# Nanobody substitutions against a Microbacterium DUF6907 protein

Target, a DUF6907 domain-containing protein from an unclassified Microbacterium: MTLTNGRIDAPCPVWCTGDHDASKDRRLTHRSNPAAVAAVERRGRLEDGPSIAVTVDLIVGLEQSHSELWVWLGPEDDASRGMAISFESAQRLSRALAQTLESAQQS

Starting nanobody: QVQLQESGGGLVQAGSSLRLACAATGSTYGILRMGWYRQAPGKQRGMVAIIRRSGFINYADSVKGRFTISRDNAKNTVYLQMNSLKPEDTATYYCHAKARGFSISYGDDGDYWGQGTQVTVSS

The site combines target strands, which present Ala36, Ala38, Asp57, Ile59 and Glu63, with loops carrying Asp19, Arg31, Pro34 and Glu76. The binder's CDR2 lies against the strands, while CDR1 and CDR3 reach both loops and strands.

Every structure and binding outcome here comes from computation, not experiment. All substitutions are in the binder, numbered sequentially rather than by an antibody scheme. Each trial is compared with the template, the best design so far.

## Trial 1: Tyr29→Phe, Arg33→Lys

With Tyr29→Phe and Arg33→Lys, predicted binding holds about level, so the template stays. In CDR1, Phe29 rests on target Thr17 as tyrosine does, and Lys33 preserves the salt bridge to target Glu76. The ring hydroxyl seems dispensable, and either positive side chain appears to serve.

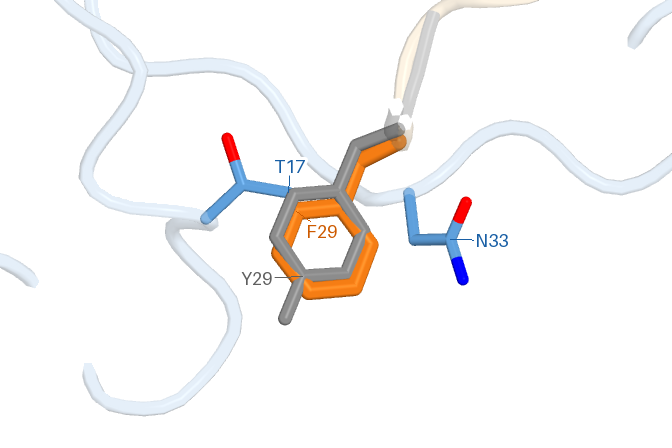
Tyr29→Phe near target Thr17 and Asn33, with the old side chain gray, the new one orange and target residues blue. In every panel, a dashed line is a polar contact in that particular model; the text counts only contacts that most of the models share.

## Trial 2: Leu32→Pro, Arg100→Ile, Tyr106→Leu

The Leu32→Pro, Arg100→Ile, Tyr106→Leu variant is one to drop, with far worse predicted binding. No reliable pose emerges. In the template, CDR1's Leu32 lies against target Ile59 and Glu76, CDR3's Arg100 against the like-charged target Arg31, and Tyr106 has no consistent partner. Proline may distort CDR1, outweighing any relief of charge repulsion.

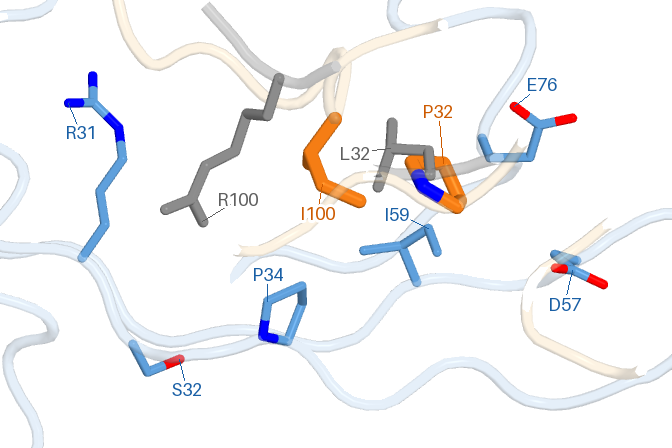
Arg100→Ile and Leu32→Pro, with target Arg31, Pro34, Ile59 and Glu76.

## Trial 3: Ser54→His, Ser103→Glu

Given Ser54→His and Ser103→Glu, the variant is expected to fall far short of the template. It cannot be placed confidently. CDR2's Ser54 normally nestles against target Ala36 and Ala38, hydrogen bonding to Asp57 through both backbone and hydroxyl. Histidine may be too large there, though CDR3's Ser103, which only grazes target Arg31, also changes.

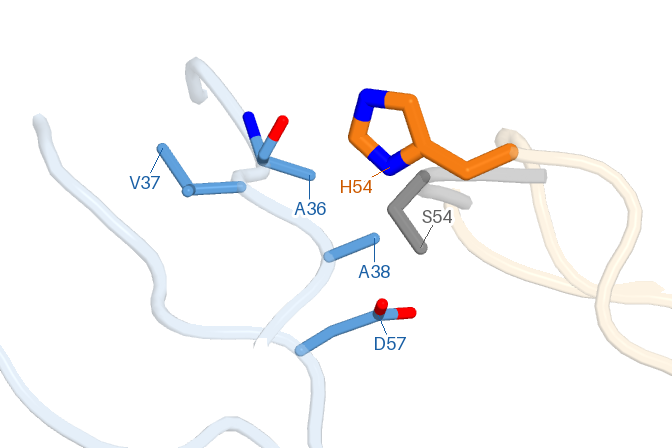
Ser54→His beside target Ala36, Val37, Ala38 and Asp57.

## Trial 4: Ser27→Lys, Ser54→Val

For Ser27→Lys with Ser54→Val, predicted affinity declines sharply. Again there is no dependable pose. The pair removes the serine hydroxyls that bond to target Asp19 from CDR1 and to target Asp57 from CDR2. Valine's branch could also crowd the target alanines.

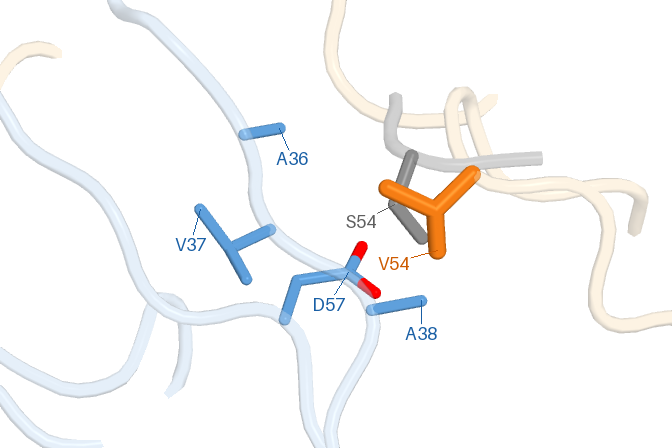
Ser54→Val beside target Ala36, Val37, Ala38 and Asp57.

## Trial 5: Arg52→Gly, Gly101→Asp, Tyr106→Thr

Together, Arg52→Gly, Gly101→Asp and Tyr106→Thr reduce predicted affinity. CDR2's Arg52 lies along target Asp57 and bonds to the Thr55 backbone, whereas glycine hardly reaches Asp57. In CDR3, Asp101 gains a salt bridge to target Arg31, and Thr106 remains unengaged. The pose shifts, and the new charge pair apparently cannot offset the losses.

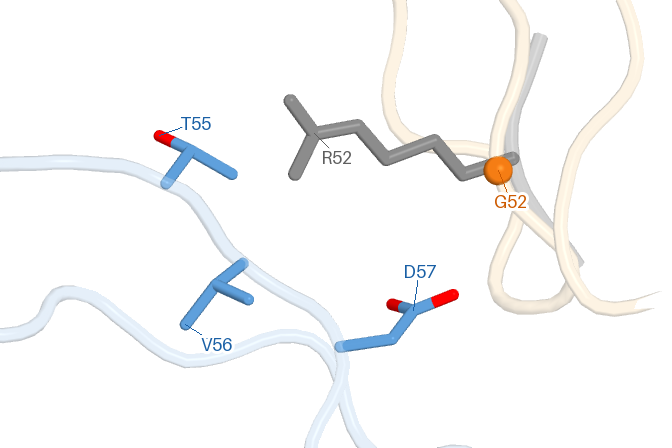
Arg52→Gly near target Thr55, Val56 and Asp57.

## Trial 6: Phe102→His, Gly107→Tyr

Modelled binding with Phe102→His and Gly107→Tyr is essentially unchanged, and the template stays. CDR3's Phe102 covers target Asp19 and His20, with a backbone bond to Arg31; histidine settles against Asp21 instead. Another flat ring may suffice on this polar loop. Tyr107 finds no lasting contact where glycine brushes target Ala79.

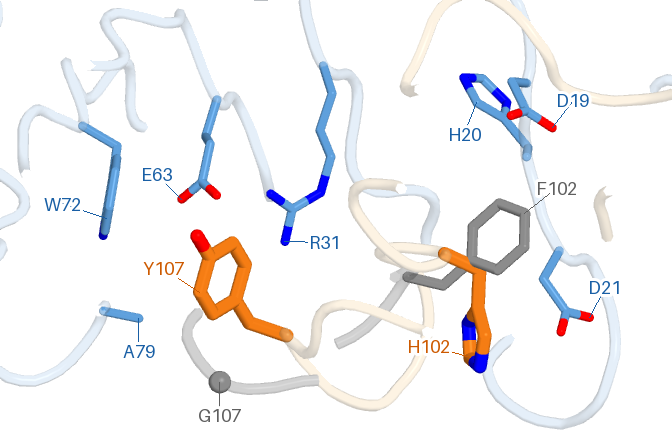
Phe102→His and Gly107→Tyr, with target Asp19, His20, Asp21 and Ala79.

## Trial 7: Arg52→Gln, Ile104→Leu, Asp109→Tyr

With Arg52→Gln, Ile104→Leu and Asp109→Tyr, predicted binding worsens. The pose moves, and Gln52 stays against target Asp57 but trades the Thr55 bond for one to Glu76. In CDR3, Leu104 swaps packing on target Glu63 for a backbone bond to Arg31, while Tyr109 gains contacts with target Pro75, Glu76 and Ala79. Losing positive charge beside an acidic patch may cost more than these additions return.

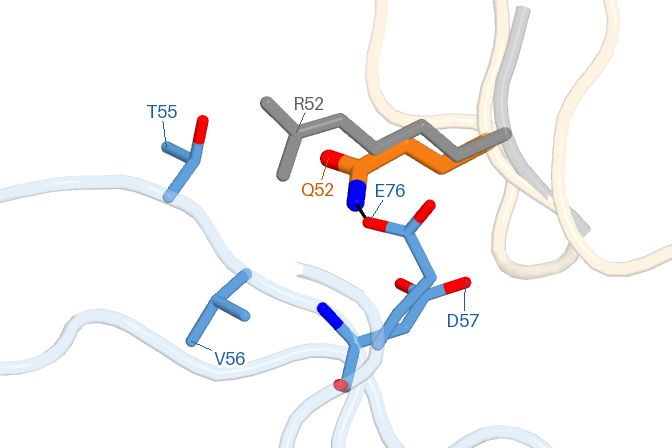
Arg52→Gln with target Thr55, Val56, Asp57 and Glu76.

## Trial 8: Arg52→Tyr, Phe56→Leu, Tyr106→Phe

The Arg52→Tyr, Phe56→Leu, Tyr106→Phe variant is another drop, predicted to bind much worse. Its placement is uncertain. It replaces the arginine beside target Asp57 and shrinks the CDR2 ring covering target Ala38, Ala39, Thr55 and Val56. Position 52 is a recurring suspect, but the effects cannot be separated.

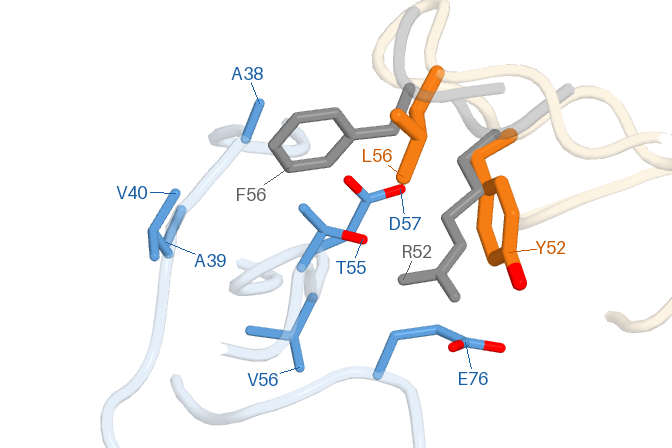
Phe56→Leu and Arg52→Tyr near target Ala38, Ala39, Thr55, Val56 and Asp57.

## Trial 9: Arg52→Gln, Arg53→Ser

Given Arg52→Gln and Arg53→Ser, the variant is expected to trail the template. Gln52 again loses the bond to target Thr55. Ser53 keeps its backbone bond to target Asp57 but gives up arginine's hydrogen bonds to Asn33 and Pro34 and its packing on Pro34 and Ala36. Serine is probably too short to cover that surface.

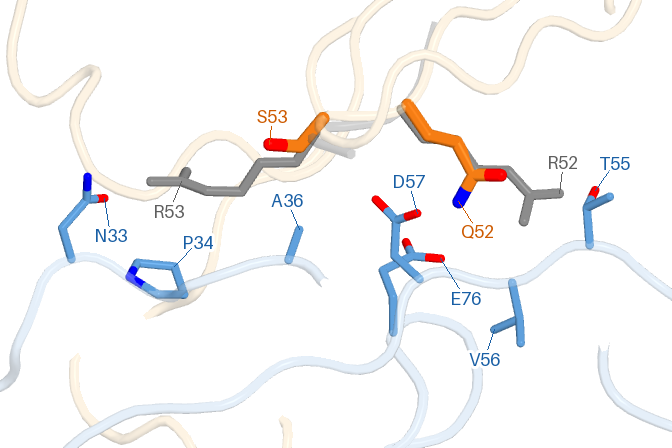
Arg53→Ser and Arg52→Gln, with target Asn33, Pro34, Ala36, Thr55 and Asp57.

## Trial 10: Ser27→Asn, Leu32→Glu, Tyr106→Ile

For Ser27→Asn, Leu32→Glu and Tyr106→Ile, computed affinity falls steeply. No credible pose results. In the template's geometry, Glu32 would put a negative charge against hydrophobic target Ile59 and acidic Glu76, a plausible cause. Ser27's bond to target Asp19 may also suffer.

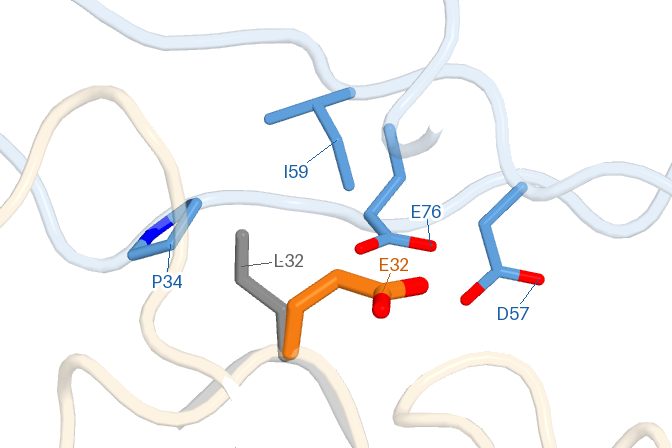
Leu32→Glu laid onto the template's pose, near target Pro34, Asp57, Ile59 and Glu76.

## Trial 11: Arg53→Gly, Ser54→Ala, Tyr106→Ile

The combination Arg53→Gly, Ser54→Ala and Tyr106→Ile lowers predicted affinity. The pose shifts, with Ile106 only skimming target Asp25 and Thr29. Positions 53 and 54 keep their backbone bonds to target Asp57, but glycine abandons target Pro34 and Ala36, and alanine lacks serine's hydroxyl. Alanine still fits against the target alanines, consistent with a space suited to small residues.

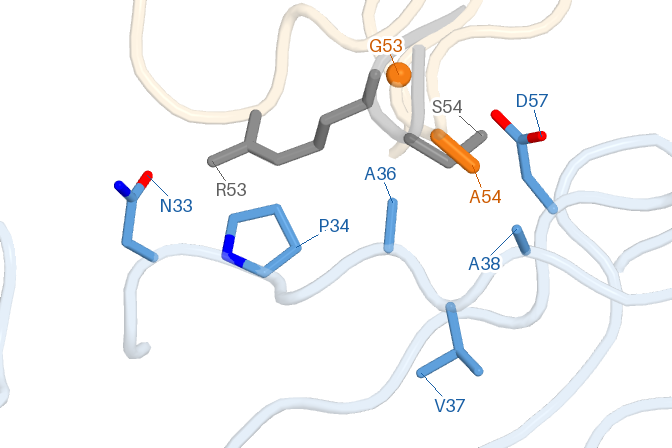
Ser54→Ala and Arg53→Gly near target Pro34, Ala36, Ala38 and Asp57.

## Trial 12: Phe56→Leu, Ile104→Tyr, Ser105→Leu

Predicted binding with Phe56→Leu, Ile104→Tyr and Ser105→Leu improves, and this variant becomes the template. Where Ile104 meets only target Glu63, tyrosine spreads across Arg31, Pro34, Gly61, Leu62 and Trp72. It also bonds to the target's Ser32 backbone and, through its own backbone, to Glu63.

Leu105 replaces an unengaged serine, packing against target Glu63 and Trp70 and adding a backbone bond to Glu63. Leu56 retains target Ala38 and Thr55 but covers less than phenylalanine. The better-seated CDR3 is the likely source of the gain, although no substitution is isolated.

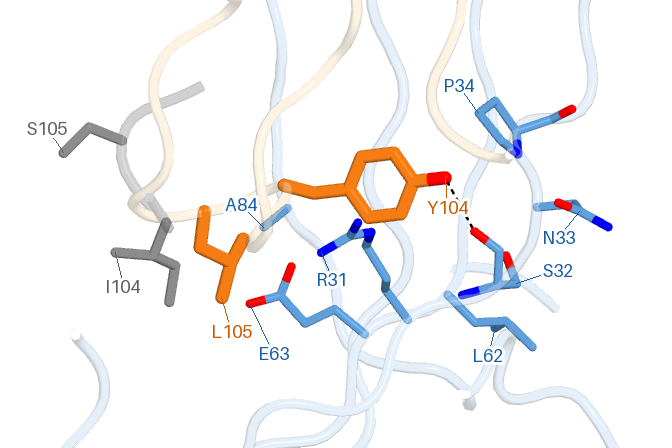
Ile104→Tyr and Ser105→Leu, with the old binder laid onto the new pose, near target Arg31, Pro34, Leu62 and Glu63.

## Trial 13: Leu32→Ile, Phe102→Leu

With Leu32→Ile and Phe102→Leu, modelled binding weakens. Ile32 keeps leucine's contacts with target Pro34, Ile59 and Glu76. Leu102, however, only grazes the target's Asp19, His20 and Asp21, on which phenylalanine rests. That points toward the missing ring as the larger problem.

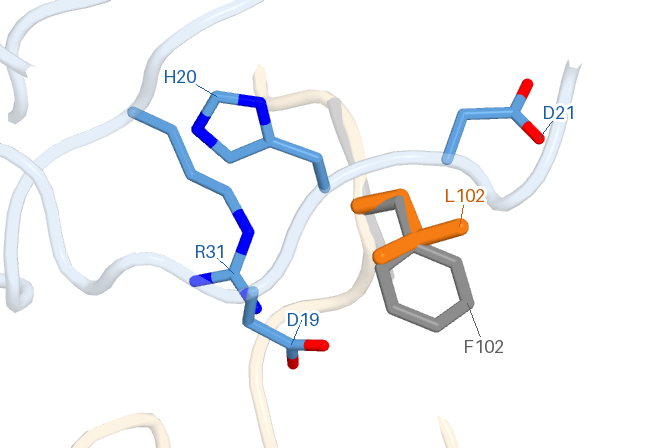
Phe102→Leu beside target Asp19, His20, Asp21 and Arg31.

## Trial 14: Arg33→Pro, Phe102→Leu, Tyr104→Ala

The Arg33→Pro, Phe102→Leu, Tyr104→Ala variant is a drop, with far poorer predicted binding. It has no trustworthy pose. Beyond losing the ring at 102, it removes the salt bridge to target Glu76 and the tyrosine spanning target Pro34 and Trp72. Either loss, or proline's backbone constraint, could deepen the decline.

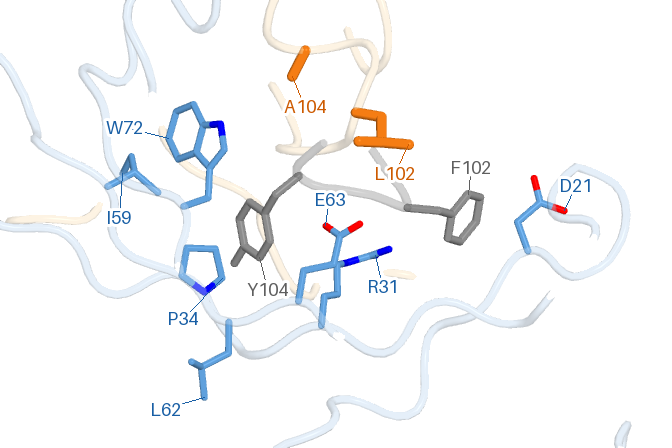
Tyr104→Ala and Phe102→Leu laid onto the template's pose, near target Asp21, Arg31, Pro34, Glu63 and Trp72.

## Trial 15: Tyr29→Ser, Arg53→Leu

Given Tyr29→Ser and Arg53→Leu, the variant is expected to surpass the template, and it takes over that role. Ser29 keeps target Thr17, leaves Asn33 and gains hydrogen bonds to Asp19 and Arg31, while binder Ser27 loses its own bond to Asp19.

Leu53 gives up arginine's hydrogen bond to the target's Pro34 backbone but preserves the packing on Pro34 and Ala36 and the backbone bond to Asp57. Since serine and glycine lose that packing, nonpolar bulk seems more useful here than charge. Either substitution could supply the gain.

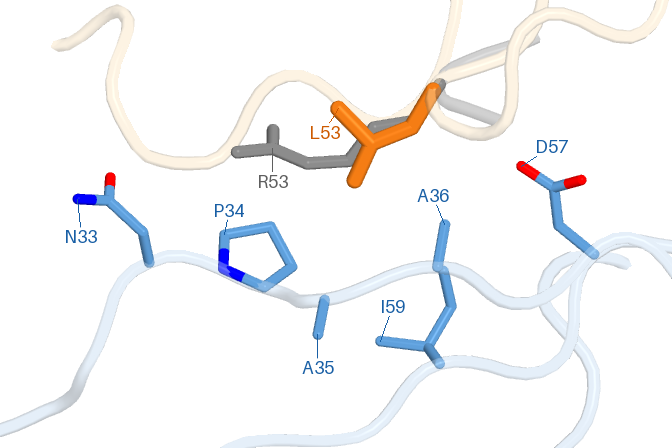
Arg53→Leu with target Asn33, Pro34, Ala36 and Asp57.

## Trial 16: Ser29→Thr, Gly30→Asp, Ser54→Asp

For Ser29→Thr, Gly30→Asp and Ser54→Asp, predicted affinity drops heavily. No convincing pose is found. Asp54 would face target Asp57, replacing a hydrogen bond with likely repulsion. The CDR1 changes, beside target Asp19 and Arg31, may contribute too.

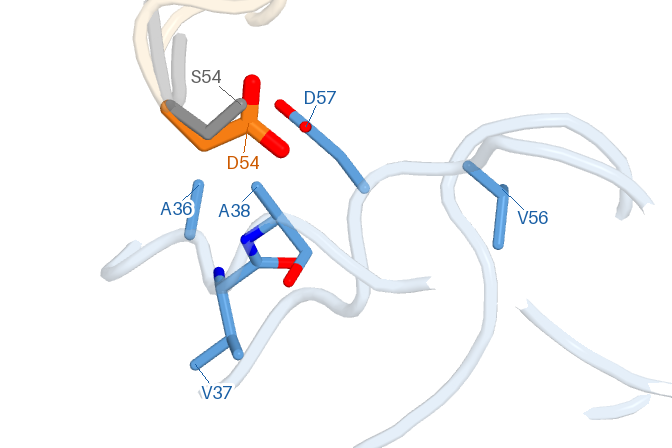
Ser54→Asp laid onto the template's pose, near target Ala36, Ala38 and Asp57.

## Trial 17: Phe102→Pro, Leu105→Phe, Asp109→Thr

Phe102→Pro, Leu105→Phe and Asp109→Thr together reduce computed affinity. Pro102 retains target Asp21 but leaves Asp19 and His20, and binder Ser29 loses its bond to Asp19. Phe105 reaches further, to target Trp72 and Ala84, but forfeits the backbone bond to Glu63. Thr109 drops a marginal contact with target Glu76. The extra packing apparently does not repay these losses.

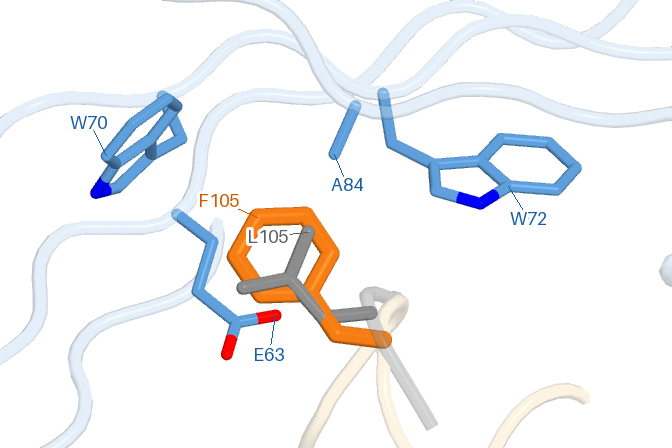
Leu105→Phe with target Glu63, Trp70, Trp72 and Ala84.

## Trial 18: Ser29→Asp, Arg33→Lys, Leu105→Tyr

Predicted binding with Ser29→Asp, Arg33→Lys and Leu105→Tyr holds, leaving the template in place. Asp29 touches target Thr17 and Asn33 without serine's hydrogen bonds, and Lys33 maintains the Glu76 salt bridge. Tyr105 keeps the backbone bond to target Glu63 but loses leucine's packing. The contacts do not explain why these losses cost so little.

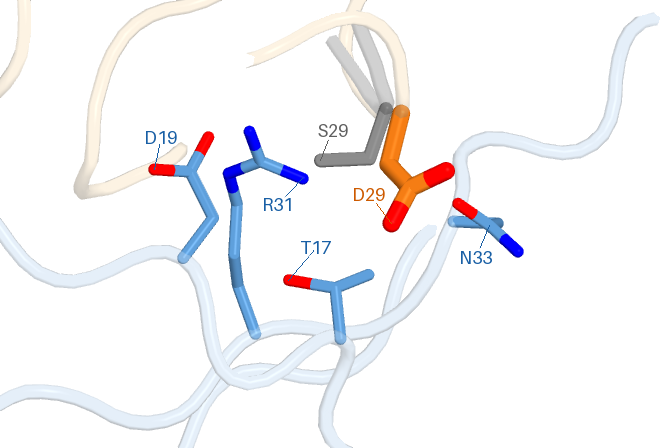
Ser29→Asp near target Thr17, Asp19, Arg31 and Asn33.

## The final design

The best design comes from trial 15 and carries Tyr29→Ser, Arg53→Leu, Phe56→Leu, Ile104→Tyr and Ser105→Leu. It is predicted to bind far better than the starting nanobody, with moderate confidence in the modelled interface.

Final sequence: QVQLQESGGGLVQAGSSLRLACAATGSTSGILRMGWYRQAPGKQRGMVAIIRLSGLINYADSVKGRFTISRDNAKNTVYLQMNSLKPEDTATYYCHAKARGFSYLYGDDGDYWGQGTQVTVSS

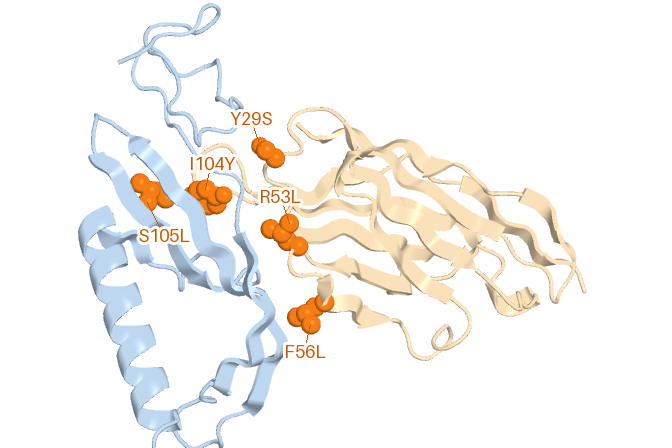
The final complex, with the target pale blue, the binder pale orange and side chains that differ from the start as orange spheres.

## What this target wants

These preferences are inferred from combined substitutions. In CDR3, the predictions favor tyrosine at 104, reaching across target Pro34 and Trp72, and a flat ring at 102 against the Asp19–Asp21 loop. At 105, leucine or tyrosine works, and the backbone bond to target Glu63 may matter more than extra packing.

In CDR2, they favor arginine at 52 beside target Asp57, leucine at 53 over Pro34 and Ala36, and serine at 54 bonding to Asp57. Leucine suffices at 56. In CDR1, they favor leucine at 32 against target Ile59 and a positive residue at 33, which joins binder Lys98 in pairing with target Glu76. Position 29 accepts several side chains, with serine offering hydrogen bonds to target Asp19 and Arg31.

The predictions argue against larger residues at 54, acidic ones at 32 or 54, and proline at 32, 33 or 102. They also disfavor replacing Arg52 or cutting 53 or 104 down to a small side chain.